Recognition of a DUF2384 domain-containing protein by a nanobody

A surface that mixes charged groups, hydrocarbon and exposed backbone sets its partner a chemical problem: burying the nonpolar parts is favorable, but polar groups stripped of water need something in return. The site on this DUF2384 domain-containing protein is such a surface, built from helices and their adjoining loops. Here a nanobody against it is changed one residue at a time, and each step is made on, and compared with, the best design so far, called the current lead.

Target sequence: MTETGLMVAEYALPEDDMVARAAALLGGPDVLDRDVRTRLGAHELLRAGLPVAALERVLSLTARDGPARLDEDEVLTRALGLSRRTYQRWKLRDGPVSADAGNRIWMLASLIAQAEDALGSRAAALEWFARPALALDGRTPLSLLETPAGQELVRQALIRIDQGVYT

Starting nanobody: QVQLVETGGGSVQAGDSLTLSCAASERISSFVNVGWYRQVPGKEREPVAALHIATGRTNYADSVEGRFTISRDNAKNTMYLRMSSLKPEDTAVYYCAALWLGPGRPLQRYWGQGTQVTVSS

Predicted complex (target, then binder):
């Protein structure tokens, strides 16, 4: 047993696997022009501005064929706080989205990654976001993403699912 | 629909062991998590043990950690709670539970009807 294999890897692991998974959902280095694996890296990405391609990536992810898709207009308005018109304008300019939109896109990708882990698949995660949940007072998780308080309710629900205490 | 049937409850003395079984009507591999809860009359059900299916992670209530073990047998479609070093305060009705996202249904927990465990001093 060598001492070197133990210490460095263990201290480096606090980098959030969820951060890397959220970045991958937004298209990874090919879309983001950087390899985001840490919270500090995500902070710097968001300060620099997300490309509209990252928004398009997450929208296409949630709208995939099958029973688990989310409605694109609901994702835009409820989760991202965007009108269709604002989205179309950004596509035409091919410039970065606003800082507020970037933060919400990151929040959505992070929650999808967390839900995939808690529920075991992308399809299960998207279906959960779309369906009314008794644990959330009969609201859909998607509808709660409009506000930071609702986002926290969704995040806490996913933690409870992962820990086996969801009701 | 998911049906869960507990067996293995009974009366034992403090320090004894018991193993509870729970047979499921759906494949255990399709559940999000499975677990055991217990209820003392007049109190809310409380979680005892949980097993997250996709990752294999387990969680236990502080009061049972080190004494109880949750496990499963996918071939028999059955989950288990092995309880050792039982105490009188472990006396309760024990329920198995499964969290399942069924076709066209909301994510919800399904319950068995319960099995009594009684631990005498």

Every structure and outcome below expresses a prediction model's view of the interface, and none is a laboratory measurement. Residues are numbered sequentially along each chain, not by an antibody scheme.

At the start, binder V32 in CDR1 and L99 and L107 in CDR3 together cover target L119, W128, I161 and Y166. Binder N33, Y37, H52 and R109 form hydrogen bonds to the target's backbone, and binder R57 pairs with target D117 and D162.

1. The first change is R to M at position 109, in CDR3, where the arginine forms a hydrogen bond to the backbone of target Y166. By the model, the variant is more likely to bind, and it becomes the current lead. M109 lies against Y166, so a flexible nonpolar chain may suit this aromatic neighbor better than a charged one. Other contacts also move: binder N33 and H52 settle against target G164 and D162, respectively, while binder P47 leaves target V165 and binder R57 loses its salt bridge to target D117.

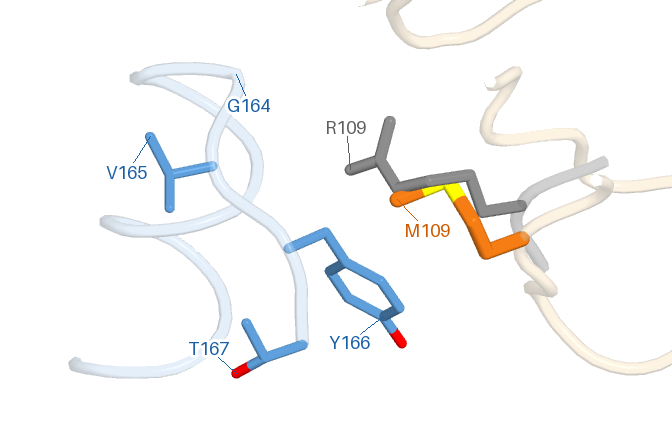
R to M at position 109, with the old side chain in gray, the new one in orange, and target G164, V165, Y166 and T167 in blue. Here and below, any dashes link polar atoms that lie close in one sampled model; some don't hold up in repeat predictions, and the text doesn't count them.

2. In CDR1, N to Y at position 33 replaces an asparagine that hydrogen-bonds to the backbone of target I161 and touches G164. The change is predicted to be harmless but no help, and the lead stands. The tyrosine contacts target I161, G164 and Y166 and bonds to the backbone of Y166, while binder M109 loses its contact there. The gains and losses may cancel.

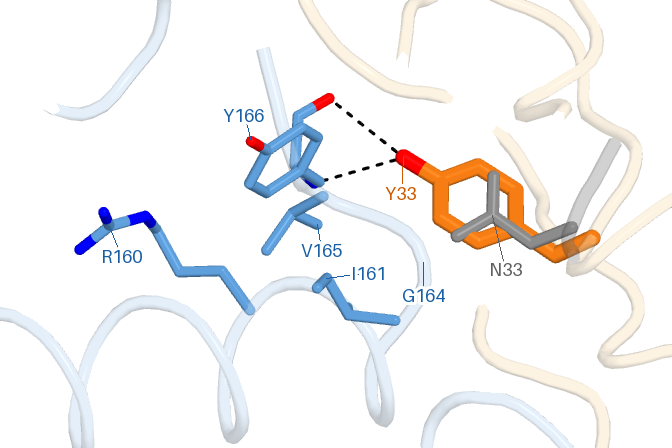
N to Y at position 33, beside target I161, G164 and Y166.

3. R to K at position 57, in CDR2, exchanges one positive residue for another. The arginine holds target D162 through both a salt bridge and a backbone hydrogen bond. The lysine variant is less likely to bind, by the model, and is set aside. No reliable arrangement of the complex emerges. Charge alone seems insufficient, perhaps because lysine lacks the reach and the flat array of hydrogen-bond donors that arginine offers.

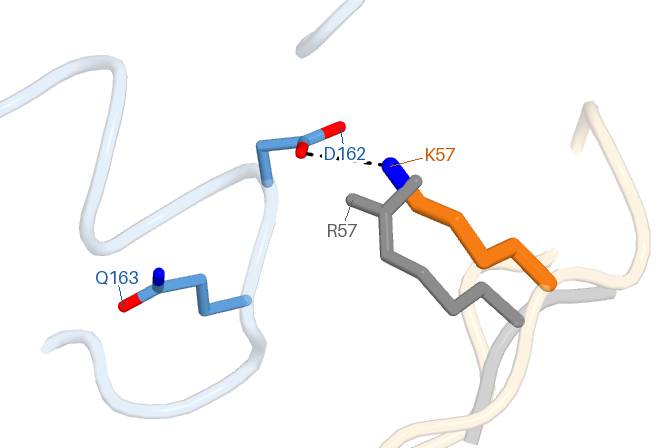
R to K at position 57, with target D162 and Q163.

4. N to S at position 33 shortens the side chain that meets target G164 and the backbone of I161. The predicted effect is neutral, so the lead keeps its asparagine. Serine only grazes G164 and makes no bond to I161. Together with step 2, this suggests that the asparagine's hydrogen bond is dispensable.

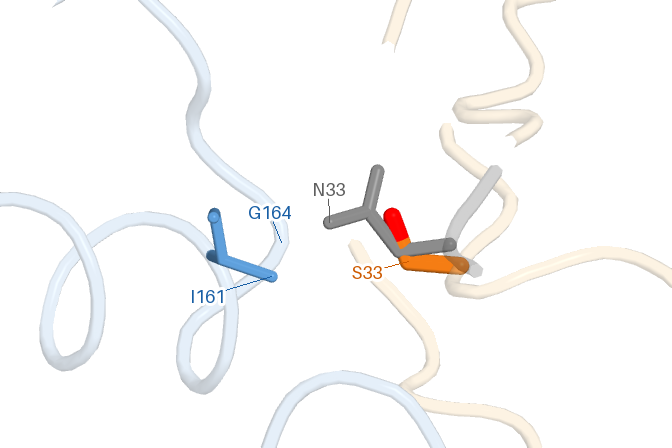
N to S at position 33, near target I161 and G164.

5. R to Y at position 57 puts an uncharged aromatic ring in place of the arginine paired with target D162. This is predicted to be very harmful, and it is not kept. The model cannot place the binder with confidence. A likely reason is that tyrosine cannot complement the aspartate's charge, and its rigid ring may also fit poorly.

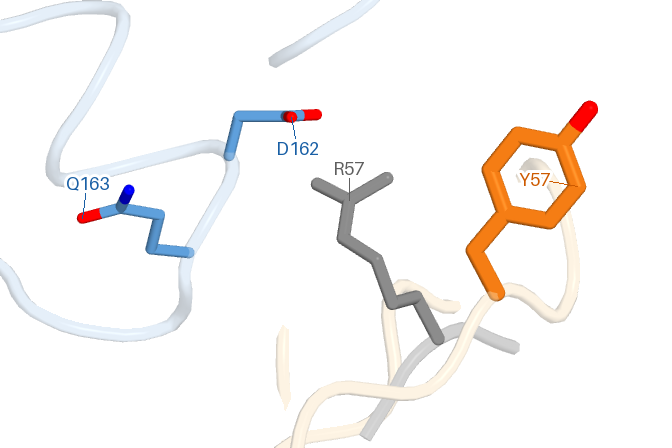
R to Y at position 57, alongside target D162 and Q163.

6. In CDR3, R to G at position 105 removes a side chain that only brushes target R131. By the model, the variant is about as likely to bind as the current lead, which stays. Glycine is similarly marginal to R131, and binder M109 slips off target Y166. The arginine probably contributes little to the interface.

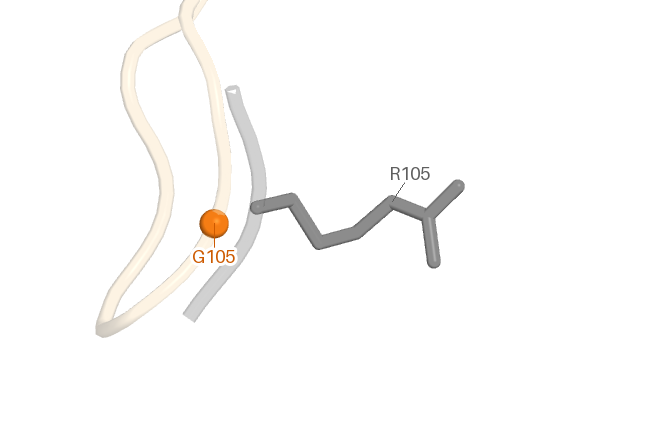
R to G at position 105, with no target residue near enough to be drawn.

7. L to F at position 99 enlarges a CDR3 side chain that rests on target I161 and Y166. The variant is far less likely to bind, by the model, and is dropped. There is no dependable structure to inspect, but a broad, rigid ring may not fit the space that leucine occupies, even though both are hydrophobic.

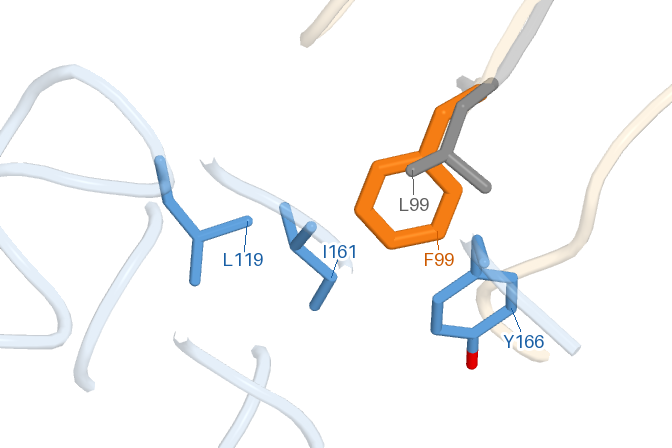
L to F at position 99, among target L119, I161 and Y166.

8. V to A at position 32 trims the CDR1 residue that sits against target L119. The prediction is that this is very harmful, and valine stays. The model finds no convincing way to seat the binder. Valine's branched hydrocarbon probably fills a space beside L119 that alanine's methyl group leaves open.

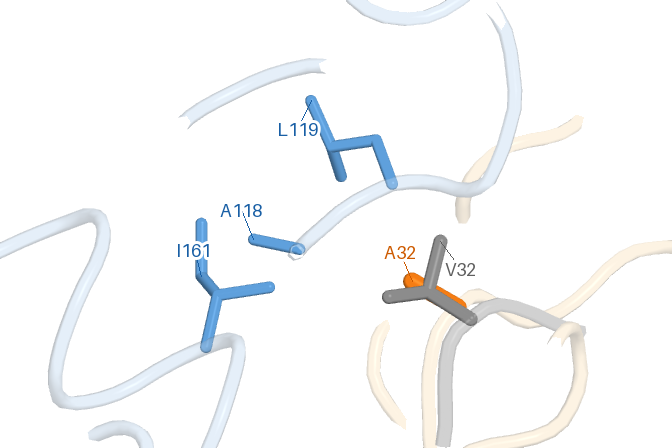
V to A at position 32, facing target A118, L119 and I161.

9. L to F at position 101 alters a CDR3 leucine that touches target A124 in the current lead. The change is predicted to be harmless, without benefit, and is not carried forward. The ring reaches target A124, E127 and W128, but the binder shifts, separating its N33, L107 and M109 from target G164, L119 and Y166, respectively. More contact in one place appears to be paid for elsewhere.

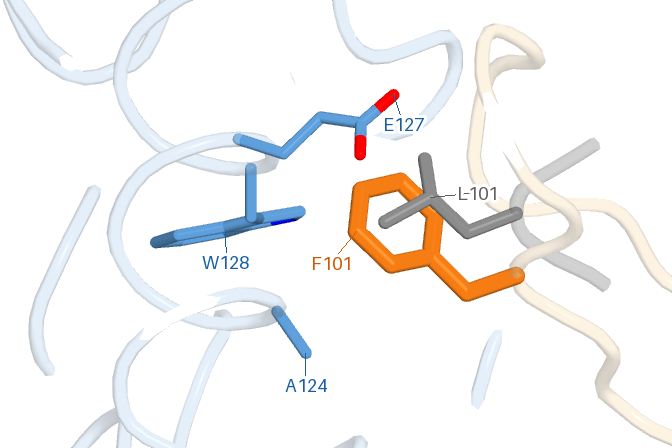
L to F at position 101, with target A124, E127 and W128.

10. R to H at position 57 substitutes a shorter, mostly neutral side chain for the arginine that grips the carboxylate and backbone of target D162. By the model, binding becomes less likely, and the lead is unchanged. Histidine keeps no consistent contact with the target, presumably for want of both length and charge.

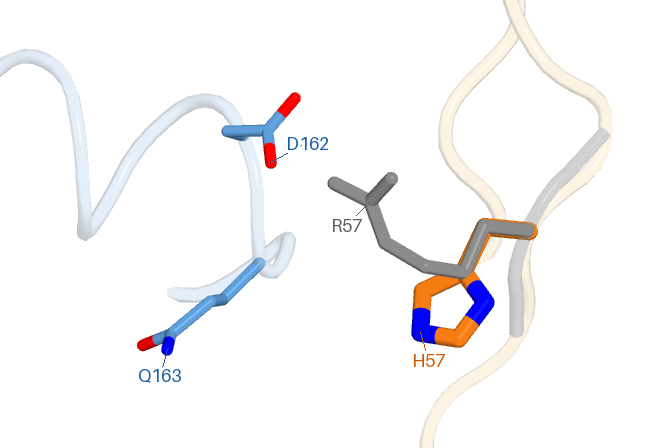
R to H at position 57, shown with target D162 and Q163.

11. P to L at position 106 replaces a CDR3 proline that lies just within reach of target P132. The predicted likelihood of binding hardly moves, so proline is retained. Leucine lies against target R131 and P132, and the backbone of binder G104 gains a hydrogen bond to target E127. The contacts do not explain why these additions bring no advantage.

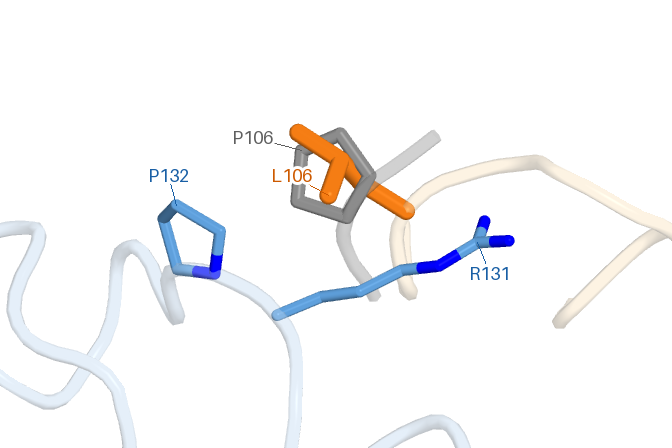
P to L at position 106, next to target R131 and P132.

12. L to M at position 99 swaps the branched side chain on target I161 and Y166 for an unbranched one. The change is predicted to be helpful, and it joins M109 in the current lead. Methionine keeps those neighbors and adds target G164. Elsewhere, binder P47 regains target V165 and binder R57 its salt bridge to target D117, while binder N59 loses a hydrogen bond to the backbone of target Q163. A flexible chain plausibly follows this surface in a way that the phenylalanine of step 7 cannot.

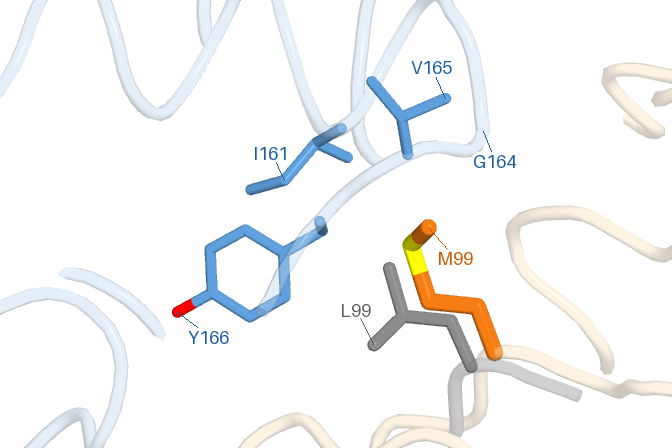
L to M at position 99, with target I161, G164, V165 and Y166.

13. R to W at position 57 introduces an indole where the arginine now forms salt bridges with target D117 and D162. By the model, this design is much less likely to bind, and it is discarded. Its placement on the target is uncertain. As with tyrosine, the likely cause is a bulky, neutral ring where the acidic surface favors a cation.

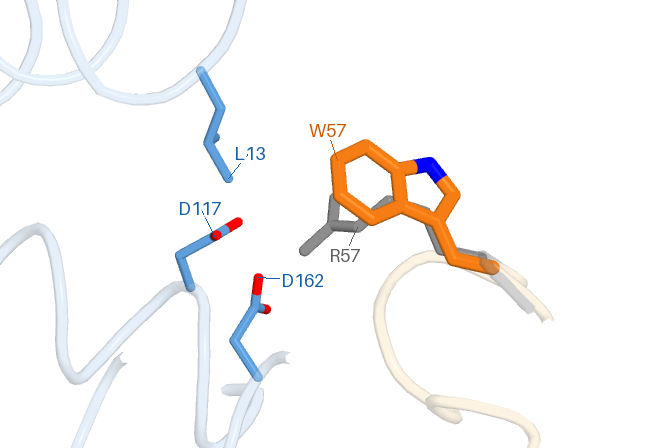
R to W at position 57, near target L13, D117 and D162.

14. In CDR2, H to F at position 52 replaces a ring that touches target A118 and D162 and hydrogen-bonds to the backbone of A118. The change is predicted to be strongly harmful, so histidine remains. Phenylalanine keeps only the D162 contact, while binder N33 parts from target G164 and binder R57 from target D117. The histidine's ring nitrogens probably matter, since a phenyl ring cannot supply the bond to A118.

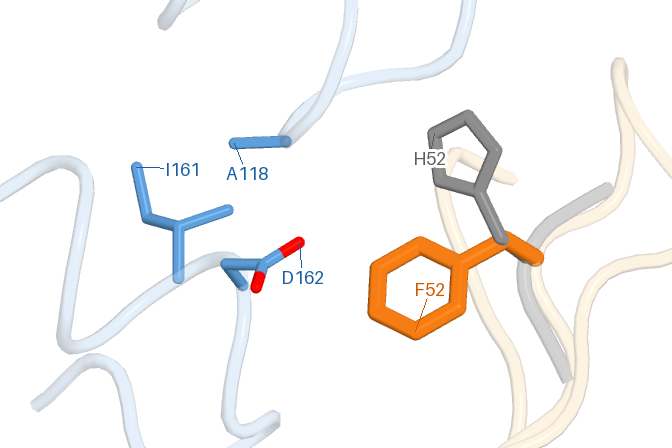
H to F at position 52, with the old binder laid onto the new pose beside target A118, I161 and D162.

15. T to K at position 55 lengthens and charges a CDR2 residue that makes only glancing contact with target D117. The result is more likely to bind, by the model, and becomes the current lead. Lysine lies along D117 and forms salt bridges with it and with target D162. Binder R57 gives up D117 and recovers its bond to the backbone of D162, and binder H52 loses its packing against target A118 but keeps the hydrogen bond. An added cation seems to complement the acidic patch more fully.

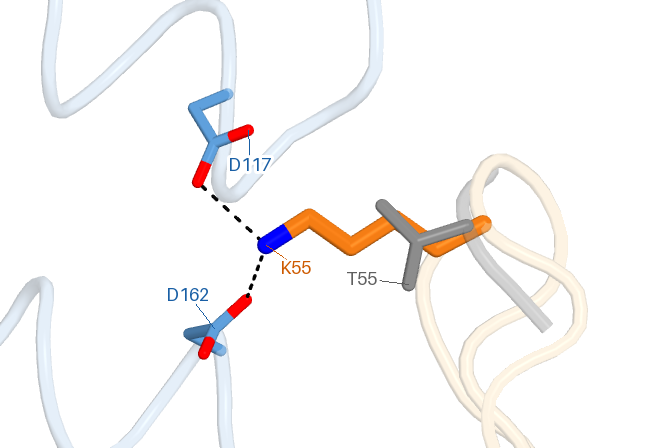
T to K at position 55, with target D117 and D162.

16. K to R at position 55 keeps the charge of the lysine that spans target D117 and D162. The exchange is predicted to be harmful, and the lead keeps lysine. Arginine pairs with D117 alone, and a new contact between binder L101 and target R131 does not make up the difference. Lysine's compact charged tip may sit between the aspartates more easily.

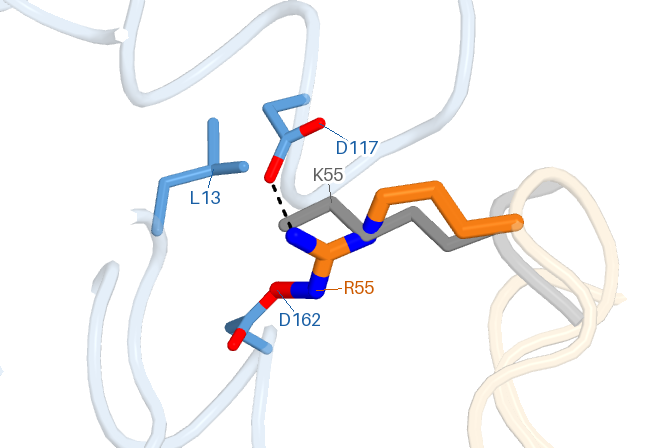
K to R at position 55, with the old binder laid onto the new pose near target L13, D117 and D162.

17. V to Q at position 32 puts a longer, polar side chain in place of the valine against target L119. By the model, binding is far less likely, and the change is rejected. No well-defined complex is predicted. Read with step 8, this suggests a snug nonpolar space, which alanine underfills and for which glutamine is too long or too polar.

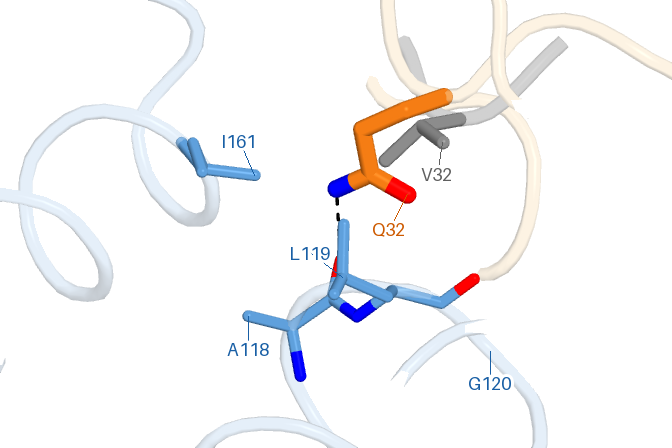
V to Q at position 32, beside target A118, L119, G120 and I161.

The best design overall is the lead from step 15, which carries R to M at position 109, L to M at position 99 and T to K at position 55. By the model, it is far more likely to bind than the starting nanobody, and its interface is predicted with confidence.

Final nanobody: QVQLVETGGGSVQAGDSLTLSCAASERISSFVNVGWYRQVPGKEREPVAALHIAKGRTNYADSVEGRFTISRDNAKNTMYLRMSSLKPEDTAVYYCAAMWLGPGRPLQMYWGQGTQVTVSS

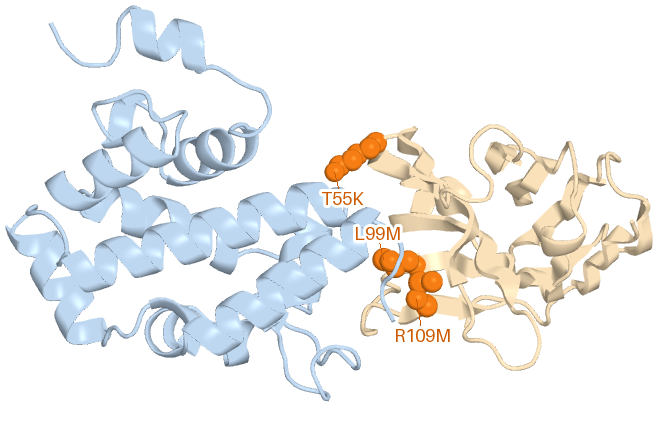
The whole final complex, with the target in pale blue, the binder in pale orange and the side chains that differ from the start as orange spheres.

For the target's nonpolar surface, the predictions favor closely fitted, nonaromatic side chains: valine at binder position 32 against target L119, and methionines at 99 and 109 around target Y166. The M109 contact disappears in several harmless variants, so it may not be the whole reason for that gain. Binder L107 also covers this surface, and framework Y37 and P47 meet target G164 and V165, but none of these is varied.

For the acidic patch of target D117 and D162, the predictions favor lysine at binder position 55 and arginine at 57, with histidine at 52 bonding to the backbone of target A118. Binder positions 33, 101, 105 and 106 accept the changes tried without predicted gain, even where contacts are added. The changes to avoid, by the model, are exchanging lysine and arginine at 55 or 57, placing a ring at 57, putting phenylalanine at 52 or 99, and making 32 smaller or polar.